# Mutations in a nanobody designed against zebrafish Band 4.1-like protein 4

Target, from Band 4.1-like protein 4 (epb41l4a) of Danio rerio: FYCEVLLLDESKLILTTQQQGIKKSTRGSVVLDYVFSHVNLAETEYFGVRYCDRSHQTFWLDPSKTLAEHKDLIATGPPYTLYFGVKFYAEDPGKLKEEITRYQFFLQVKQDVLQGRLPCAFNISAQLAALAIQSELGDYDPYKHTAGYVSEYRFVPDQKEDLEDSIEQIHKTLLGQVPAEAENNYLAIAKTLEMYGVDLHPVFGEKQAEYFLGLTPVGVVVYKNKTQVGKYFWPRITKVYFKETQFELRVLGRDCNETSFFFDAASKTACKNLWKCCVEHHTFFRMPE

Starting nanobody (VHH): ELQLVESGGGLVQAGGSLTVSCAASGFTFSDYAMGWSRQAPGKERELVAMITWEGATYYADTVSGRFTISRDNAKNTLYLQMNSLKPEDTAMYYCAAGDEGTYTIHPEEYDYWGQGTQVTVSG

The site has a strand face, comprising target residues Thr238 to Phe242, Arg250 and Glu258, and a helical face running from Lys272 to Arg286. A nearby target loop contributes Asp62, Ser64 and Lys65. The binder's CDR3 pairs with the strand face through backbone hydrogen bonds, while CDR2 lies against the helical face and the loop. Numbering is sequential along each chain and follows no antibody scheme.

All structures and outcomes here are computed, and none is measured. Each mutant is built on the best design so far, called the working design, and compared with it.

## CDR2 and the margin of the strand face

Ala56Ser adds a hydroxyl to a CDR2 alanine that only grazes target Val279 and Thr283. Applied to the starting design, it is predicted to disfavor binding and is dropped. Ser56 rests against Thr283, but its neighbors rearrange: binder Thr52 moves from target Trp275 to Thr283, binder Trp53 leaves target Lys272, and binder Glu54 loses its salt bridge to target Lys65. New links from binder Asp31 and Trp53 to the target loop apparently do not compensate.

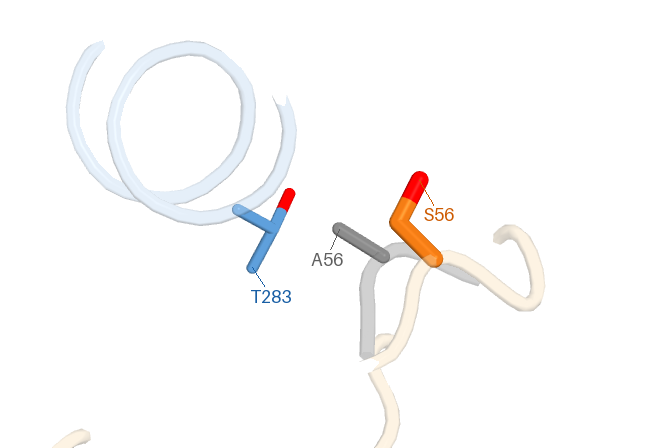
Ala56Ser beside target Thr283, with the old binder laid onto the new pose, the old side chain gray, the new one orange and target residues blue. In every panel, a dashed line is a polar contact in that particular model; the discussion ignores those that don't recur across predictions.

His106Trp enlarges a CDR3 histidine that lies against target Glu258 and hydrogen-bonds to it. The mutation is predicted to render the binder far less potent and is discarded. No reliable bound pose emerges, so the new contacts are unknown. The bulkier indole may be unable to reproduce the histidine's polar contact in the available space.

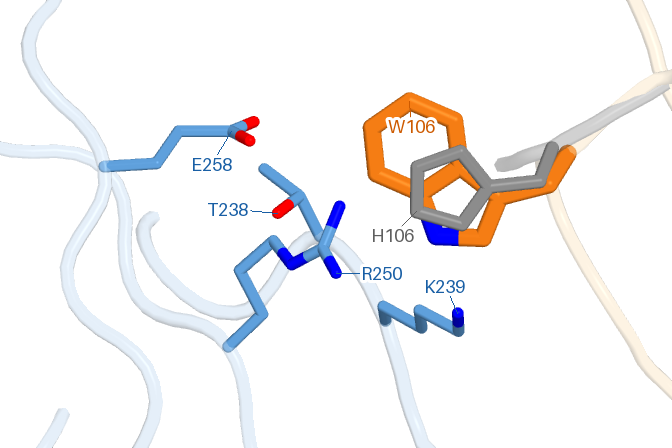
His106Trp with target Thr238, Lys239, Arg250 and Glu258, the old binder superposed on the new pose.

Met50Thr shortens a CDR2 residue that has no persistent contact with the target. It leaves predicted binding essentially unchanged, and methionine stays. Thr50 is also out of contact, which probably explains the tolerance. Elsewhere, binder Tyr59 gains packing against target Met287, while binder Trp53 loses it against target Trp275.

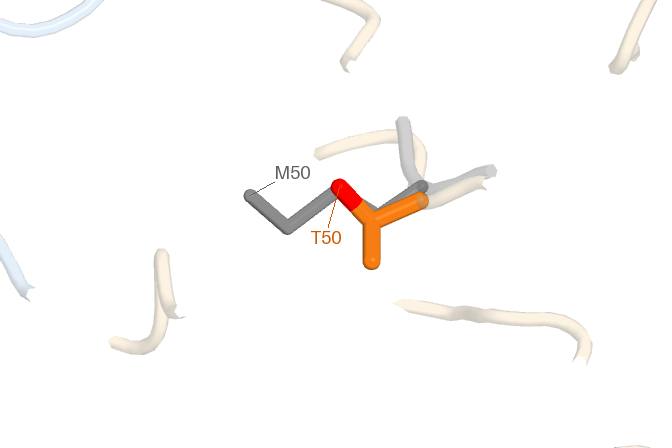
Met50Thr, with no target residue near enough to draw.

## The CDR2 turn and CDR3

Gly55Arg + Ala56Ser + Ile105Met + Glu108Asp alters both loops. Binder Gly55 and Glu108 have no stable target contacts, Ala56 skims target Val279 and Thr283, and Ile105 holds target Thr238 through packing and a backbone hydrogen bond. Applied together, the mutations are predicted to favor binding, and all four enter the working design.

The new contacts are light: Arg55 brushes target Ser64, Ser56 brushes Val279, Glu280 and Thr283, and Met105 only just reaches Thr238. Asp108 stays clear of the target, while binder Tyr103 gains a hydrogen bond to target Thr283. That bond may help, but this mutant cannot assign the gain to any one mutation.

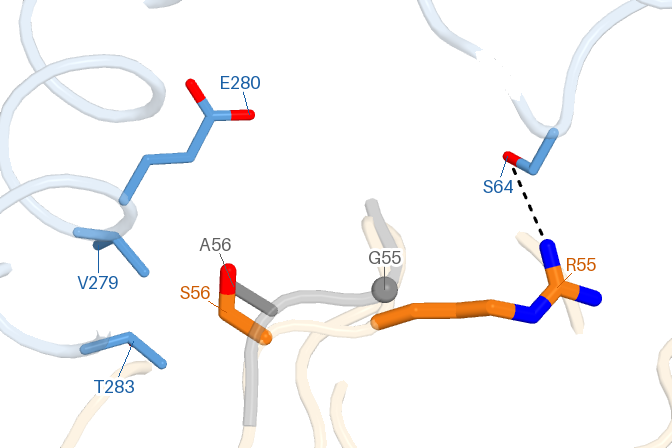
Gly55Arg + Ala56Ser with target Ser64, Val279, Glu280 and Thr283.

Ser56Ala + Met105Ile restores two starting residues, replacing the serine loosely set against the helical face and the methionine near target Thr238. The pair is expected to make the binder much less potent than the working design and is not kept. Ala56 packs against target Thr283, and Ile105 recovers its packing and backbone bond with Thr238. However, binder Glu54 loses its bridge to target Lys65 and sits near the acidic Asp62 and Glu280, a plausible source of repulsion. Binder Thr52 also leaves target Trp275, and binder Trp53 shifts from Lys272 to Lys276.

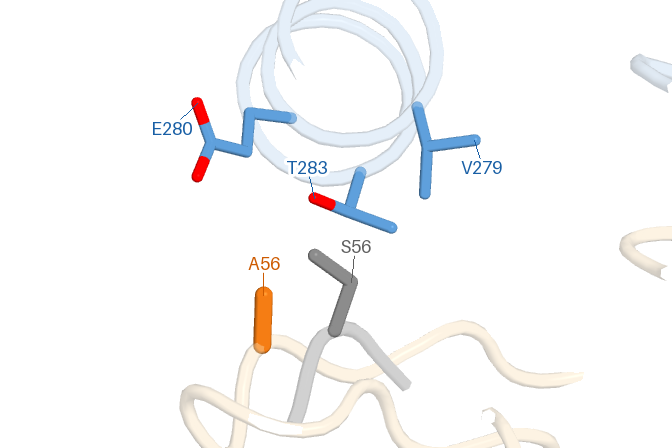
Ser56Ala with target Val279, Glu280 and Thr283.

Ser56Val puts a branched, nonpolar side chain where serine lightly touches target Val279, Glu280 and Thr283. It weakens predicted binding, so serine remains. Val56 packs against Val279 and Thr283, and binder Glu54 and Tyr103 gain contacts, but binder Trp53 comes away from target Lys272. Branching close to the backbone may suit this turn poorly despite the added packing.

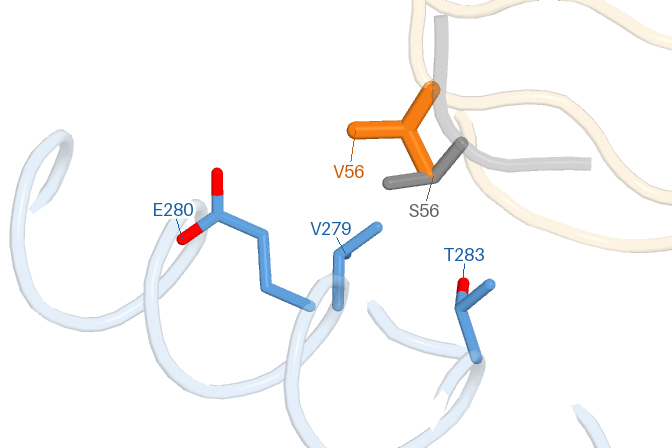
Ser56Val with target Val279, Glu280 and Thr283.

Met105Ile alone replaces the CDR3 methionine that grazes target Thr238. Applied to the working design, it is predicted to disfavor binding strongly, and methionine is retained. Ile105 again packs and pairs with Thr238. In CDR2, Glu54 again loses target Lys65 and approaches target Glu280, while Thr52 and Tyr58 lose their packing against target Trp275 and His282, respectively.

This mutation is therefore enough to account for the double reversion's large loss. The local contacts do not explain the preference, although a flexible methionine may let both loops seat well at once.

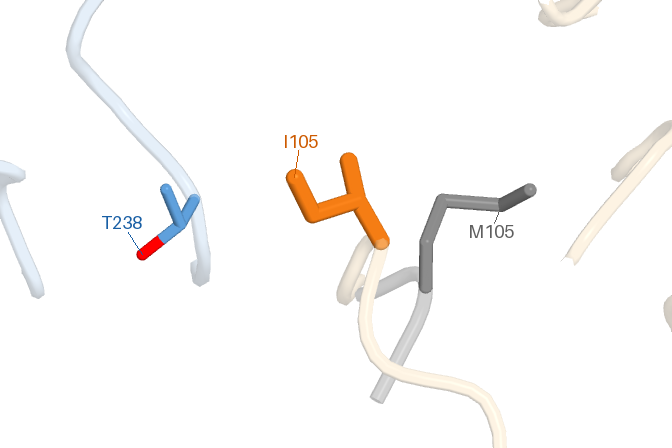
Met105Ile beside target Thr238.

Ala97Lys introduces a long, charged side chain at the base of CDR3, where alanine makes no lasting target contact. It is predicted to leave the binder far less potent and is rejected. Lys97 does not engage the target either, suggesting an indirect effect on how the loops are supported. Although binder Trp53 and Tyr58 find new contacts, binder Thr52, Trp53 and Glu54 lose target Trp275, Lys272 and Lys65, respectively, and Glu54 nears target Glu280.

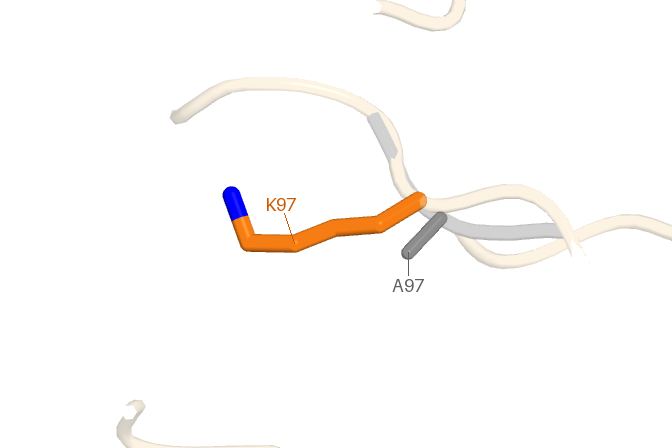
Ala97Lys, with no target residue close enough to show.

## The helical face and the adjoining strand

Ser56Leu places a larger hydrophobic residue where serine skims target Val279, Glu280 and Thr283. It strengthens modelled binding and joins the working design. Leu56 lies against Val279 and Glu280, with no contacts changing elsewhere. Because leucine branches farther from the backbone than valine, it may reach the helix without disturbing its neighbors.

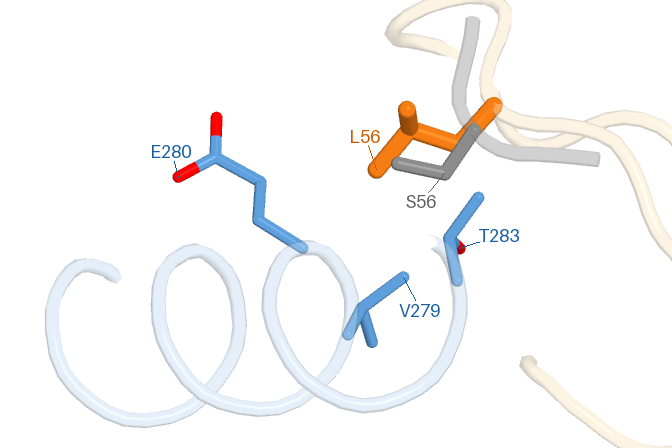
Ser56Leu with target Val279, Glu280 and Thr283.

Glu100Tyr + Tyr103Met changes two CDR3 residues. Glu100 rests on target Phe242 and forms a salt bridge with Lys272. Tyr103 pairs with the backbone of target Val240, packs against Val240, Val279 and His282, and hydrogen-bonds to His282 and Thr283. Applied to the working design, the pair heavily disfavors computed binding and is dropped. The binder can no longer be placed with confidence. Losing the salt bridge, the ring that spans both faces, or both could be responsible.

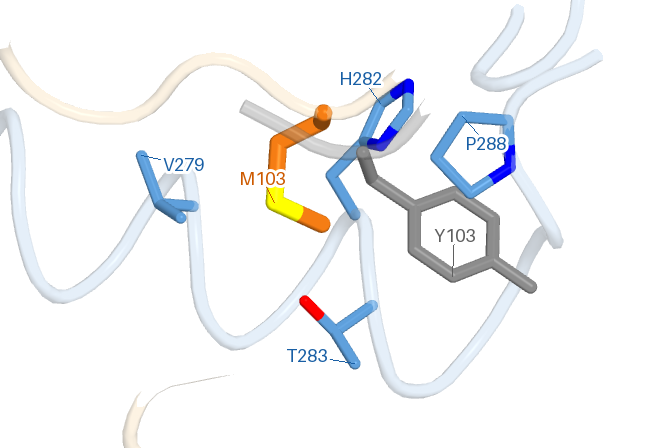
Tyr103Met with target Val279, His282, Thr283 and Pro288, the old binder laid onto the new pose.

Trp53Ser + Leu56Ala shrinks two CDR2 side chains: tryptophan lies on target Lys272 and Trp275, and leucine on Val279 and Glu280. The pair is predicted to render the binder more potent, and both mutations are carried forward. Ser53 only brushes Trp275, and Ala56 grazes Val279 and Thr283. Binder Glu54, however, now packs against Lys272 and Trp275 and adds a salt bridge to Lys272. Removing bulk plausibly lets the glutamate settle among the target's lysines, though neither mutation is tested alone.

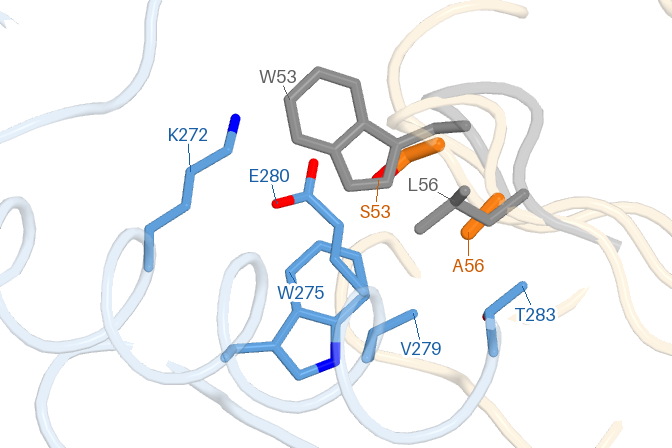
Trp53Ser + Leu56Ala with target Lys272, Trp275, Val279, Glu280 and Thr283.

## The charged rim and the strand pairing

Tyr58Trp + Glu100Gln + Glu109Trp changes three binder residues that meet basic target side chains. Tyr58 packs against His282 and Arg286 and hydrogen-bonds to the latter, Glu100 touches Phe242 and pairs with Lys272, and Glu109 forms salt bridges with Lys239 and Arg250. The combination weakens predicted binding and is not adopted.

Trp58 keeps only faint contact, Gln100 retains Phe242, and Trp109 lies against Lys239 and Arg250. Binder Met105 gains packing and a backbone bond with target Thr238, while binder Tyr103 loses its bond to Thr283. The lost charge pairing is a likely cost, but the three effects cannot be separated.

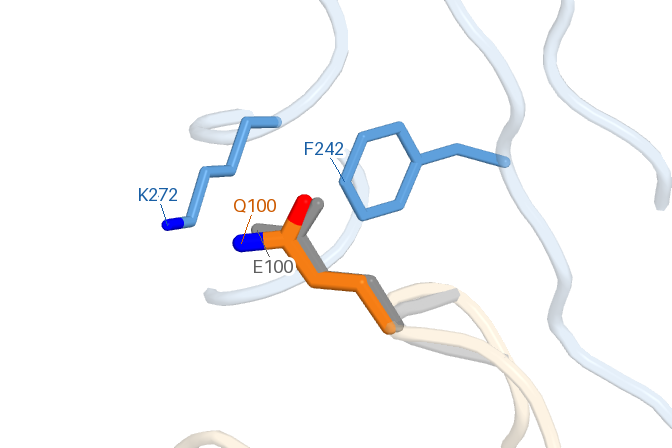
Glu100Gln with target Phe242 and Lys272.

Gly101Val adds a side chain to a CDR3 glycine whose backbone hydrogen-bonds to target Trp275 and to the backbone of Phe242. Applied to the working design, it is predicted to disfavor binding sharply, and glycine stays. The resulting pose is too uncertain to interpret. The close backbone approach probably leaves no room for valine, or requires a conformation that favors glycine.

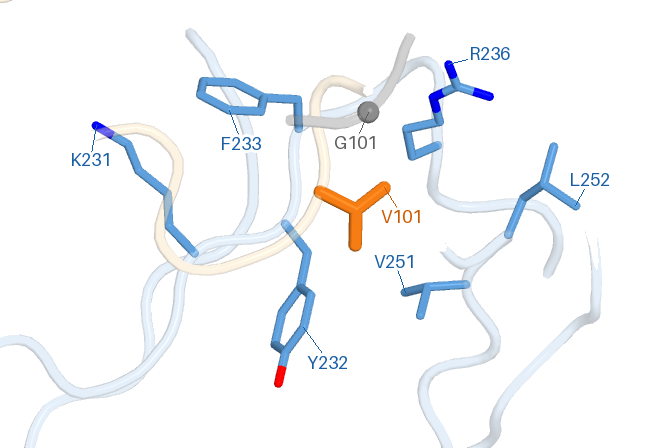
Gly101Val with target Lys231, Tyr232, Phe233, Arg236, Val251 and Leu252, the old binder superposed on the new pose.

Ala56Ser + Ser64Glu changes the alanine grazing target Val279 and Thr283, along with a binder framework serine that has no stable target contact. The pair is expected to leave the binder about equally potent and is not retained. Ser56 touches the helix lightly, while Glu64 forms a salt bridge with target Arg286 and packs against Met287. Arg286 also gains a hydrogen bond to the backbone of binder Thr57 but loses its bond to binder Tyr58, so gains and losses may cancel.

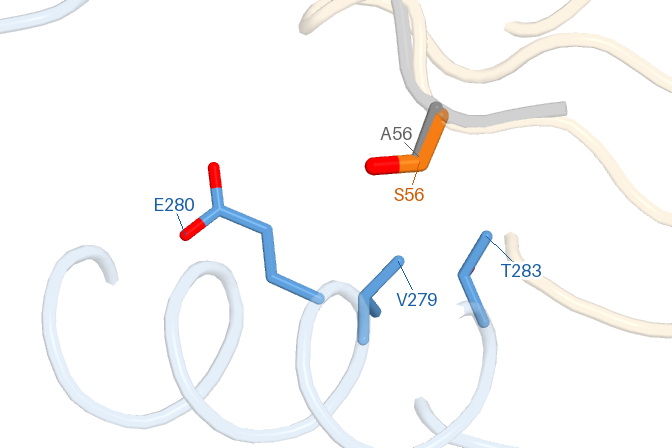
Ala56Ser with target Val279, Glu280 and Thr283.

## The whole interface

The best design overall carries Trp53Ser + Gly55Arg + Ile105Met + Glu108Asp, with position 56 back at alanine. It is predicted to bind far better than the starting nanobody, and its interface is modelled with confidence.

Final nanobody: ELQLVESGGGLVQAGGSLTVSCAASGFTFSDYAMGWSRQAPGKERELVAMITSERATYYADTVSGRFTISRDNAKNTLYLQMNSLKPEDTAMYYCAAGDEGTYTMHPDEYDYWGQGTQVTVSG

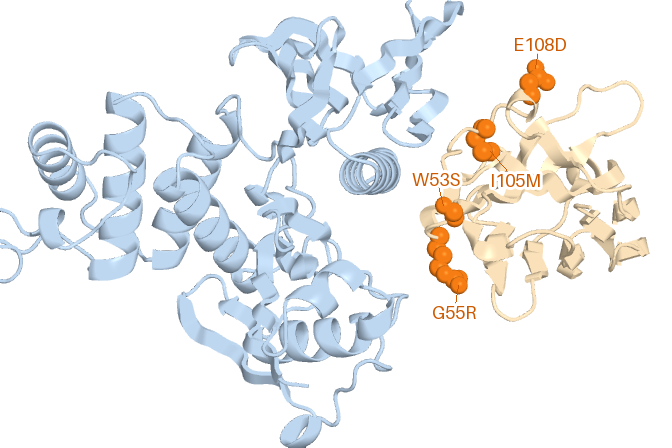
The final complex, with the target pale blue, the binder pale orange and side chains that differ from the start shown as orange spheres.

On the strand face, the predictions favor a CDR3 that pairs with target Phe242 and Val240 through Gly101 and Tyr103, the tyrosine also reaching the helical face. They favor histidine at 106 beside target Glu258 and methionine over isoleucine at 105. Acidic residues at 100 and 109 complement target Lys272, Lys239 and Arg250, although these positions, like 103, are tested only in combination.

On the helical face, the predictions favor binder Glu54 seated among target Lys65, Lys272 and Lys276, supported by Thr52 on Trp275 and Tyr58 on His282 and Arg286. Small residues at 53 and 56 work well together, while leucine suits 56 when Trp53 is present. They argue against bulk at 101 and 106, lysine at 97, valine at 56, and changes that draw binder Glu54 away from target Lys65 toward Glu280.